Designing a nanobody against a Sphingomonadaceae aldo/keto reductase

The target, an aldo/keto reductase or one domain of it: MRSRPLPRRSTSGLRHVDVAALYGRGLAECRAGKALSGRTDVMLSTKVGRLLISCASGAQDSGIYVDVPDVRVAFDYSYDGVMRSYEASLKRLGRAVDILYVHDIDASAHGDSTGADARIAELVDGGGWRALIELRAAGDVRAIGAGVNEVRACLRLLEVADPDLFLLAGRILCSTSRRRTTCCRAV

The starting nanobody: QVQLVESGGGLVQAGGSLRLSCAASGFTASDYRAAWYRQAPGKEREWVAAIRIGNGYTRYADSVKGRFTISRDNAKNTVYLQMNSLKPEDTAVYYCNVLVLRGIQLTGDYWGQGTQVTVSA

A model of the two together, with the target as the first chain:
Amino acid sequence: MRSRPLPRRSTSGLRHVDVAALYGRGLAECRAGKALSGRTDVMLSTKVGRLLISCASGAQDSGIYVDVPDVRVAFDYSYDGVMRSYEASLKRLGRAVDILYVHDIDASAHGDSTGADARIAELVDGGGWRALIELRAAGDVRAIGAGVNEVRACLRLLEVADPDLFLLAGRILCSTSRRRTTCCRAV
Amino acid sequence: QVQLVESGGGLVQAGGSLRLSCAASGFTASDYRAAWYRQAPGKEREWVAAIRIGNGYTRYADSVKGRFTISRDNAKNTVYLQMNSLKPEDTAVYYCNVLVLRGIQLTGDYWGQGTQVTVSA
Repeated sequence: MRSRPLPRRSTSGLRHVDVAALYGRGLAECRAGKALSGRTDVMLSTKVGRLLISCASGAQDSGIYVDVPDVRVAFDYSYDGVMRSYEASLKRLGRAVDILYVHDIDASAHGDSTGADARIAELVDGGGWRALIELRAAGDVRAIGAGVNEVRACLRLLEVADPDLFLLAGRILCSTSRRRTTCCRAV
Repeated sequence: QVQLVESGGGLVQAGGSLRLSCAASGFTASDYRAAWYRQAPGKEREWVAAIRIGNGYTRYADSVKGRFTISRDNAKNTVYLQMNSLKPEDTAVYYCNVLVLRGIQLTGDYWGQGTQVTVSA
């Protein structure tokens, strides 16, 4: 077994804040960025692959949120989609991001396993995973992974990519991948 | 006061080349991200290419990869976009964007006014 230990937790738990562009149609990122301004003792993560696109008519379903911006959400796991997602999140957060997760690349978000497989192919063959690798290699982020609600999505992604970690139903899981992840080391 | 001034746009036939420049003034930083965005009529502004000045890493949208090159002249504080093998779908207003970092904090997000690129069939 080659799994790496999780980061050392403080006495009250891991100092990790996770957001996404989807949450409040960008409001969660804006608010987290303000709250964490200047904080170097917190690990900040957000998600890519669900773009916010300006909606001229403002006609879209925002779920239970109120006072959200007039934008719609669209999936785009291609190279360009991931890069647009990251650039927009960086600006909303107003600070560097430590971890990027591919958002909702699972059957529950895409109808069934066939839908999820098509999106995984978009991520891998359409270059979205390459974009994440490049961002990590450049030092723009420290780690890359996926935020999903199903173990099967994690297993499927491990077959075709090499993520550092997962956010599975809100829990951080470290990958057993090669020696490139530092987010699982003890602090 | 920070200013970004784009130049080098114009009308060009398909297959031709243009070189865009973004001259920056009013800030000094050893580490920042410069990028080019473009916006075609009726479309959302889209990311095209970026360079991280501190380490020189470049990234390109797949639609331009292999045709466009982003670069920087440190002495002139100028970022370039060399655009080769231009296509009609490259027609857009091109904008320069600079994000300035101090440690982990983004302290500046600056935009130029844009320069028109028109590629005729």

The nanobody initially sits against the target's helical stretch from Y79 to K91. Its CDR2 reaches target A138 and D140, and its CDR3 runs along target G94 to A96. Numbering is sequential along each chain, not by an antibody scheme. All structures are computed, and each binding outcome is scored from those models rather than measured.

Step 1. What does L to R at position 99 of the binder's CDR3 do? Prediction: Computed binding goes down sharply. L99 lies against target L90 and K91, whereas arginine, in a different pose, pairs with target D98. A positive charge probably suits the original patch poorly.

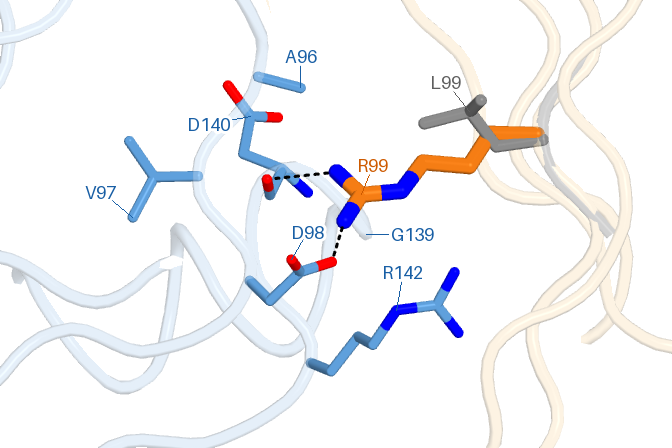
L to R at position 99 near target D98, D140 and R142, with the old binder laid onto the new pose (old side chain gray, new orange, target blue). Dashes in these pictures mark polar contacts in a single prediction; the text goes by what most predictions agree on, which may be fewer bonds.

Step 2. What about Y to P at position 57, in CDR2, with L to V at position 99? Prediction: The pair is predicted to impair binding greatly. The pose changes: proline loses tyrosine's contacts with target A137 and A138, and valine meets target Y79 instead of L90 and K91. Neither mutation can be blamed individually.

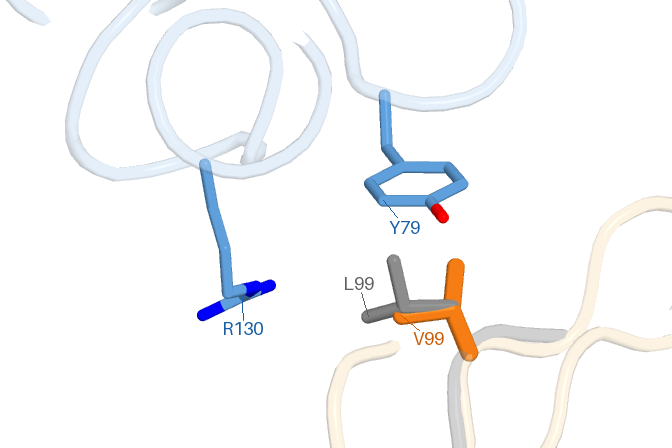
L to V at position 99 near target Y79 and R130, with the old binder laid onto the new pose.

Step 3. How does R to N at position 33, in CDR1, fare? Prediction: Computed binding drops steeply, and the model finds no reliable placement. Binder R33 forms a salt bridge with target E87, which short, neutral asparagine cannot reproduce.

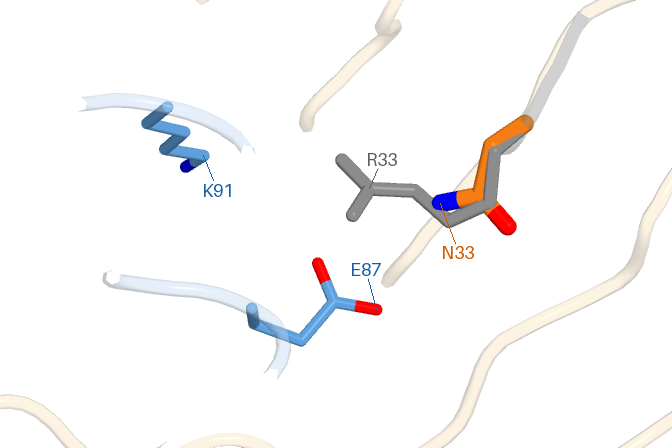
R to N at position 33, overlaid on the earlier pose near target E87 and K91.

Step 4. What follows from L to Y at position 106, in CDR3? Prediction: This is predicted to impair binding severely, leaving the pose uncertain. Leucine rests against target L90 and G94, with a backbone hydrogen bond to G94. An aromatic ring may be too bulky here.

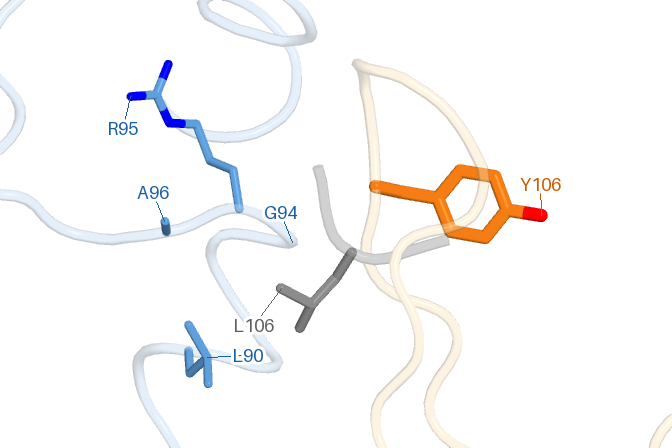
L to Y at position 106, overlaid on the earlier pose near target L90 and G94.

Step 5. What happens with I to R at position 104, in CDR3? Prediction: Computed binding goes up, and this becomes the running best. Arginine gives up isoleucine's contact with target T40 but keeps the backbone hydrogen bond to target A96 and adds a salt bridge with D98. That bridge plausibly outweighs repulsion from target R142.

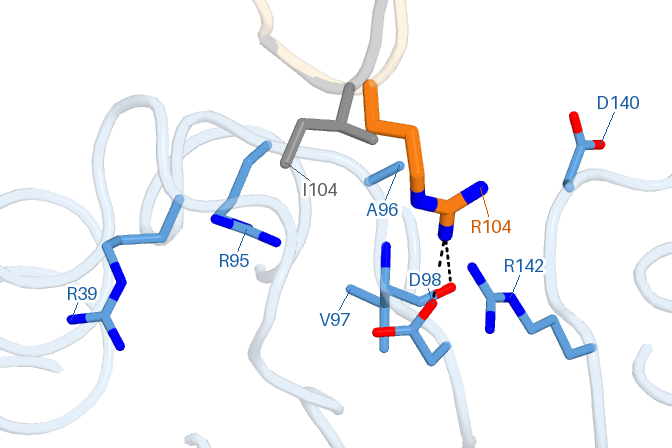
I to R at position 104, with target A96, D98 and R142.

Step 6. What about R to L at position 104 with L to P at position 106? Prediction: Computed binding falls far below the running best, with no dependable pose. Leucine cannot pair with target D98, and proline lacks the amide hydrogen that a backbone bond to target G94 may need. Either or both could be responsible.

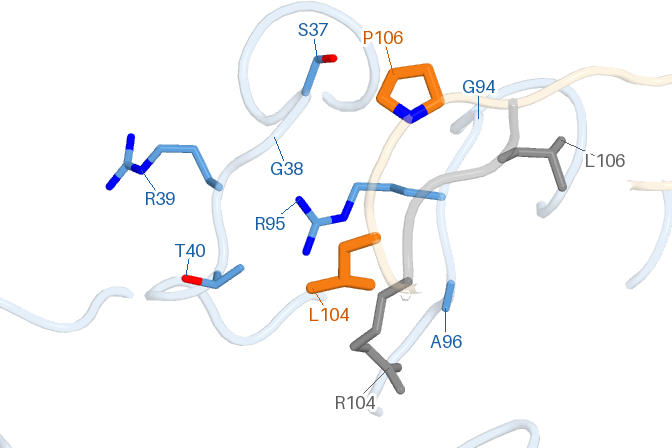
R to L at position 104 and L to P at position 106, overlaid on the earlier pose near target G94 to A96.

Step 7. What does L to I at position 106 do? Prediction: Computed binding is essentially unchanged, so the running best stays. Isoleucine keeps the backbone bond to target G94 and adds contacts with L90 and R95, but binder L99 loses touch with target L90, perhaps cancelling the gain.

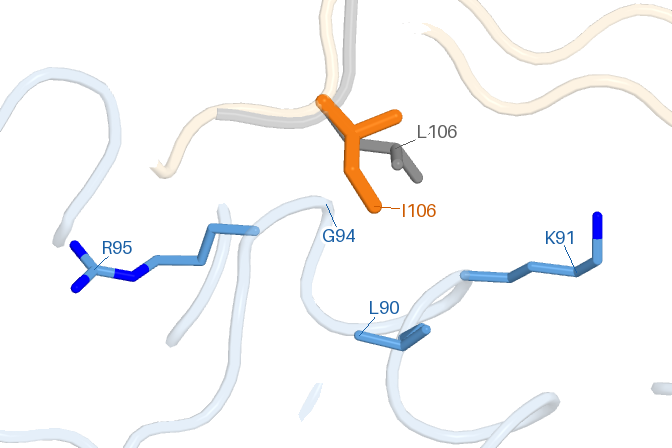
L to I at position 106, with target L90, G94 and R95.

Step 8. And L to E at position 106? Prediction: Computed binding holds about level, and the mutation is not kept. The nanobody adopts another pose, in which glutamate has no lasting contact to replace leucine's with target G94. The contacts do not explain the even result.

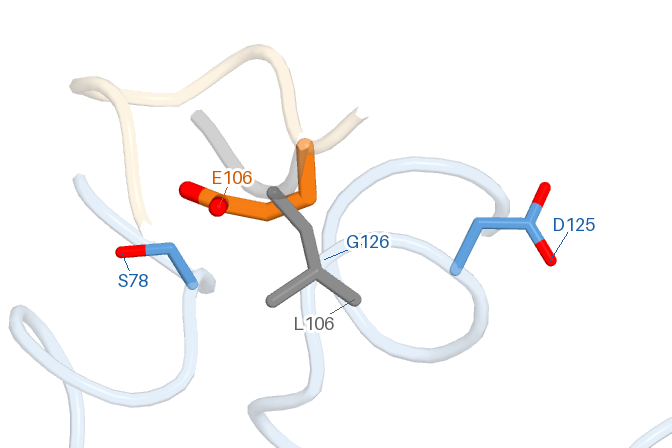
L to E at position 106 near target S78, D125 and G126, with the old binder laid onto the new pose.

Step 9. How does R to A at position 104 fare? Prediction: It is predicted to impair binding. The backbone bond to target A96 survives, but the packing there and the salt bridge with target D98 disappear, suggesting that arginine's side chain matters.

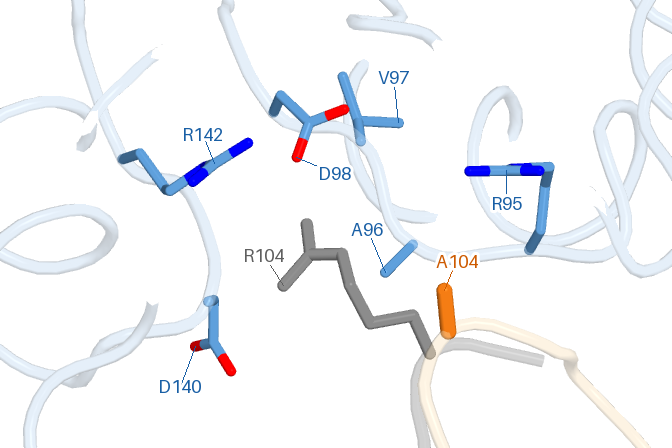
R to A at position 104, with target A96 and D98.

Step 10. What comes of D to Q at position 109, in CDR3? Prediction: Computed binding goes down heavily. Aspartate forms a salt bridge with target K91, while neutral glutamine only grazes it. Binder N97 also loses its hydrogen bond to that lysine, so the charge pair may hold neighbouring contacts in place.

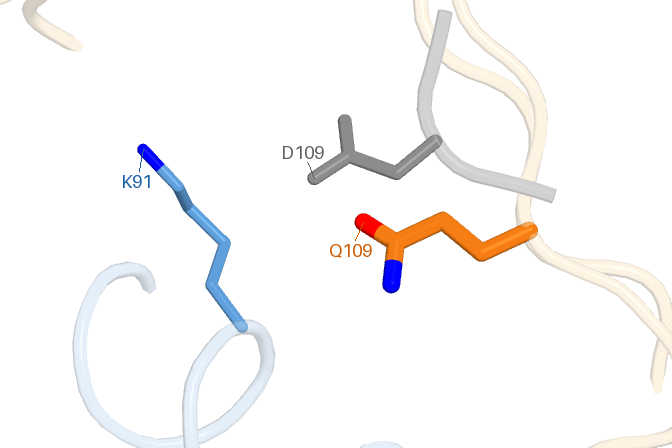
D to Q at position 109, with target K91.

Step 11. What about L to Q at position 106? Prediction: Computed binding stays about the same, as with glutamate, and the running best stands. The bond to target G94 is gone and glutamine makes no steady contact. Since the pose differs, this says little about how glutamine fits the original site.

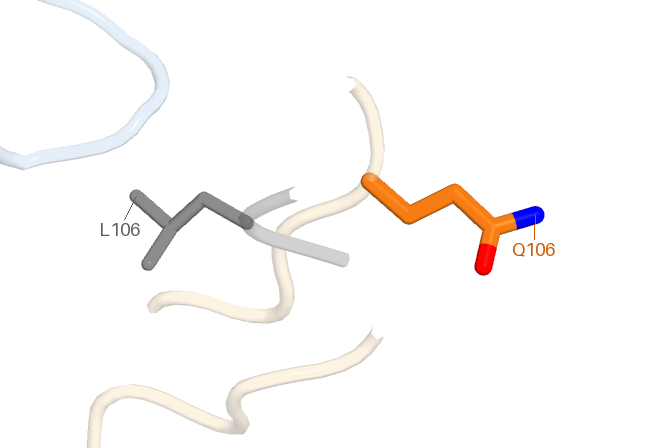
L to Q at position 106, with the old binder laid onto the new pose and no target residue close enough to draw.

Step 12. What does Y to E at position 57 do? Prediction: It is predicted to improve binding, and joins R104 in the running best. Tyrosine leans on target A138, which glutamate only brushes, so direct contacts do not explain the gain. An acid might help by balancing the binder's R52 and R59.

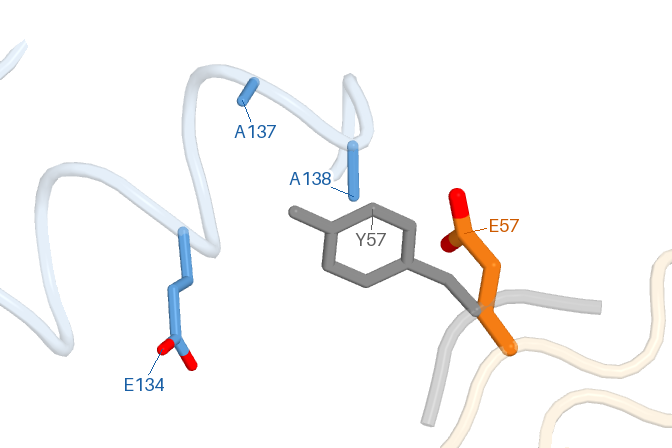
Y to E at position 57, with target E134, A137 and A138.

Step 13. How does Q to F at position 105, in CDR3, fare? Prediction: Computed binding suffers a large drop. Phenylalanine touches target S37, G38 and R95 but cannot make glutamine's hydrogen bond to the G38 backbone. The pose shifts, and binder Y37 loses its bond to target E87. The extra packing apparently does not compensate.

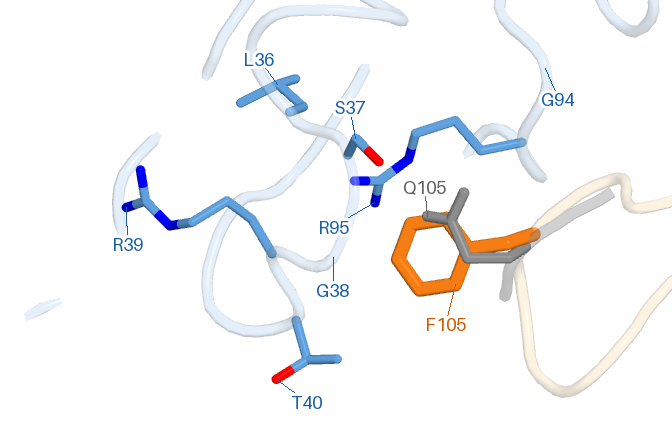
Q to F at position 105, with target S37, G38 and R95.

Step 14. What happens with R to T at position 33? Prediction: This is predicted to impair binding greatly. The salt bridge with target E87 vanishes, the pose shifts, and binder E44 loses its hold on target S54 and R84. Together with step 3, this suggests that R33 anchors the pose.

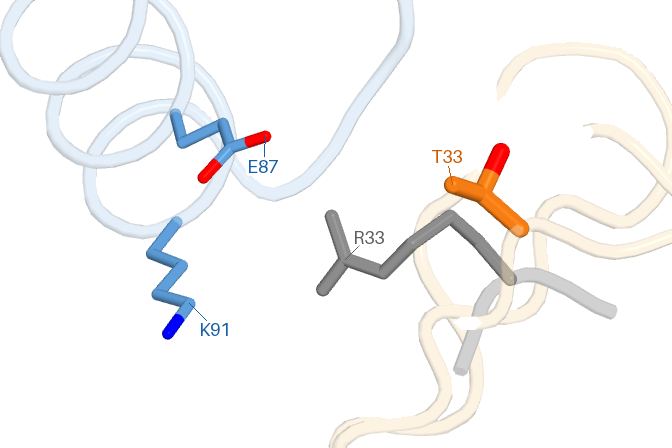
R to T at position 33, with target E87 and K91.

Step 15. And R to G at position 104? Prediction: Computed binding goes down. Like alanine, glycine retains the backbone bond to target A96 but loses the packing and the bridge to target D98, again pointing to the side chain.

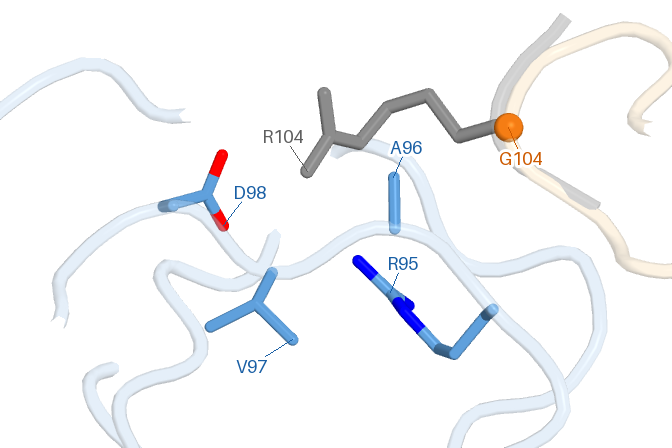
R to G at position 104, with target A96 and D98.

Step 16. What follows from R to V at position 59, in CDR2? Prediction: Computed binding falls sharply. Arginine forms a salt bridge with target D140, whereas valine scarcely reaches target Y79 and E134. The lost charge pair is the likely cause.

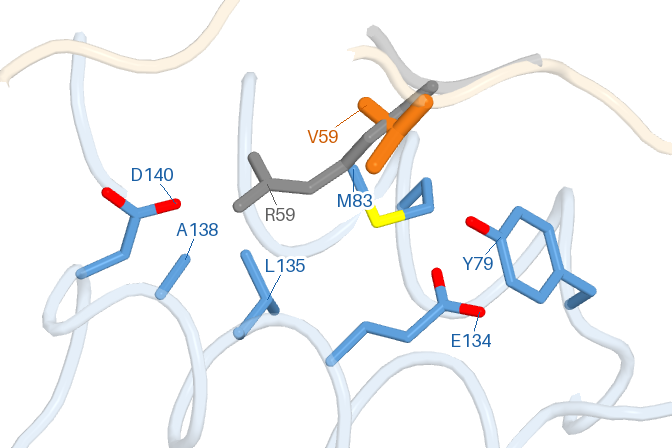
R to V at position 59, with target Y79, E134 and D140.

Step 17. What about L to F at position 101 with L to I at position 106, both in CDR3? Prediction: The pair is predicted to improve binding and becomes the running best. Phenylalanine loses leucine's contact with target A96 and gains no steady replacement, while isoleucine adds target L90 and R95 to the G94 contact. Isoleucine alone made little difference in an earlier design, and phenylalanine is never tested alone, so the credit cannot be assigned.

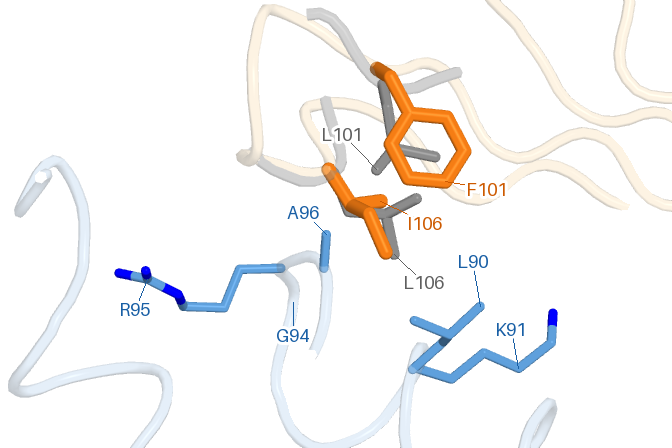
L to F at position 101 and L to I at position 106, with target L90, G94, R95 and A96.

The overall best carries E57, F101, R104 and I106. Its modelled interface is confident, and its computed binding is far above the starting design's.

Its sequence: QVQLVESGGGLVQAGGSLRLSCAASGFTASDYRAAWYRQAPGKEREWVAAIRIGNGETRYADSVKGRFTISRDNAKNTVYLQMNSLKPEDTAVYYCNVLVFRGRQITGDYWGQGTQVTVSA

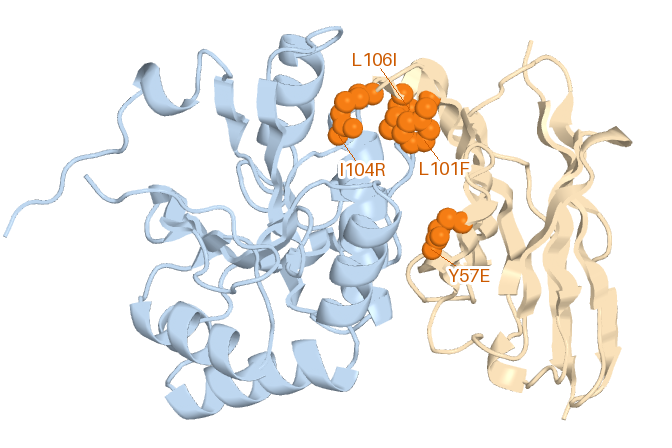
The final complex, with the target pale blue, the binder pale orange and side chains that differ from the start as orange spheres.

What does this target want from a binder? Above all, the predictions favor matched charges: arginines at binder positions 33, 59 and 104 for target E87, D140 and D98, and aspartate at 109 for target K91. They favor leucine at binder position 99 against target L90, and glutamine at 105 to hydrogen bond with the target's G38 backbone. Leucine or isoleucine at 106 preserves the modelled pose, with the CDR3 backbone bonded to target G94 and A96. Glutamate at 57 is preferred to tyrosine, for unclear reasons. Binder Y37, W47, R52 and D62 also contact the target but are never varied.

The predictions argue against neutralizing those four charged binder positions, placing arginine at 99, or putting aromatic rings at 105 or 106. Glutamate and glutamine at 106 leave computed binding about level but change the pose.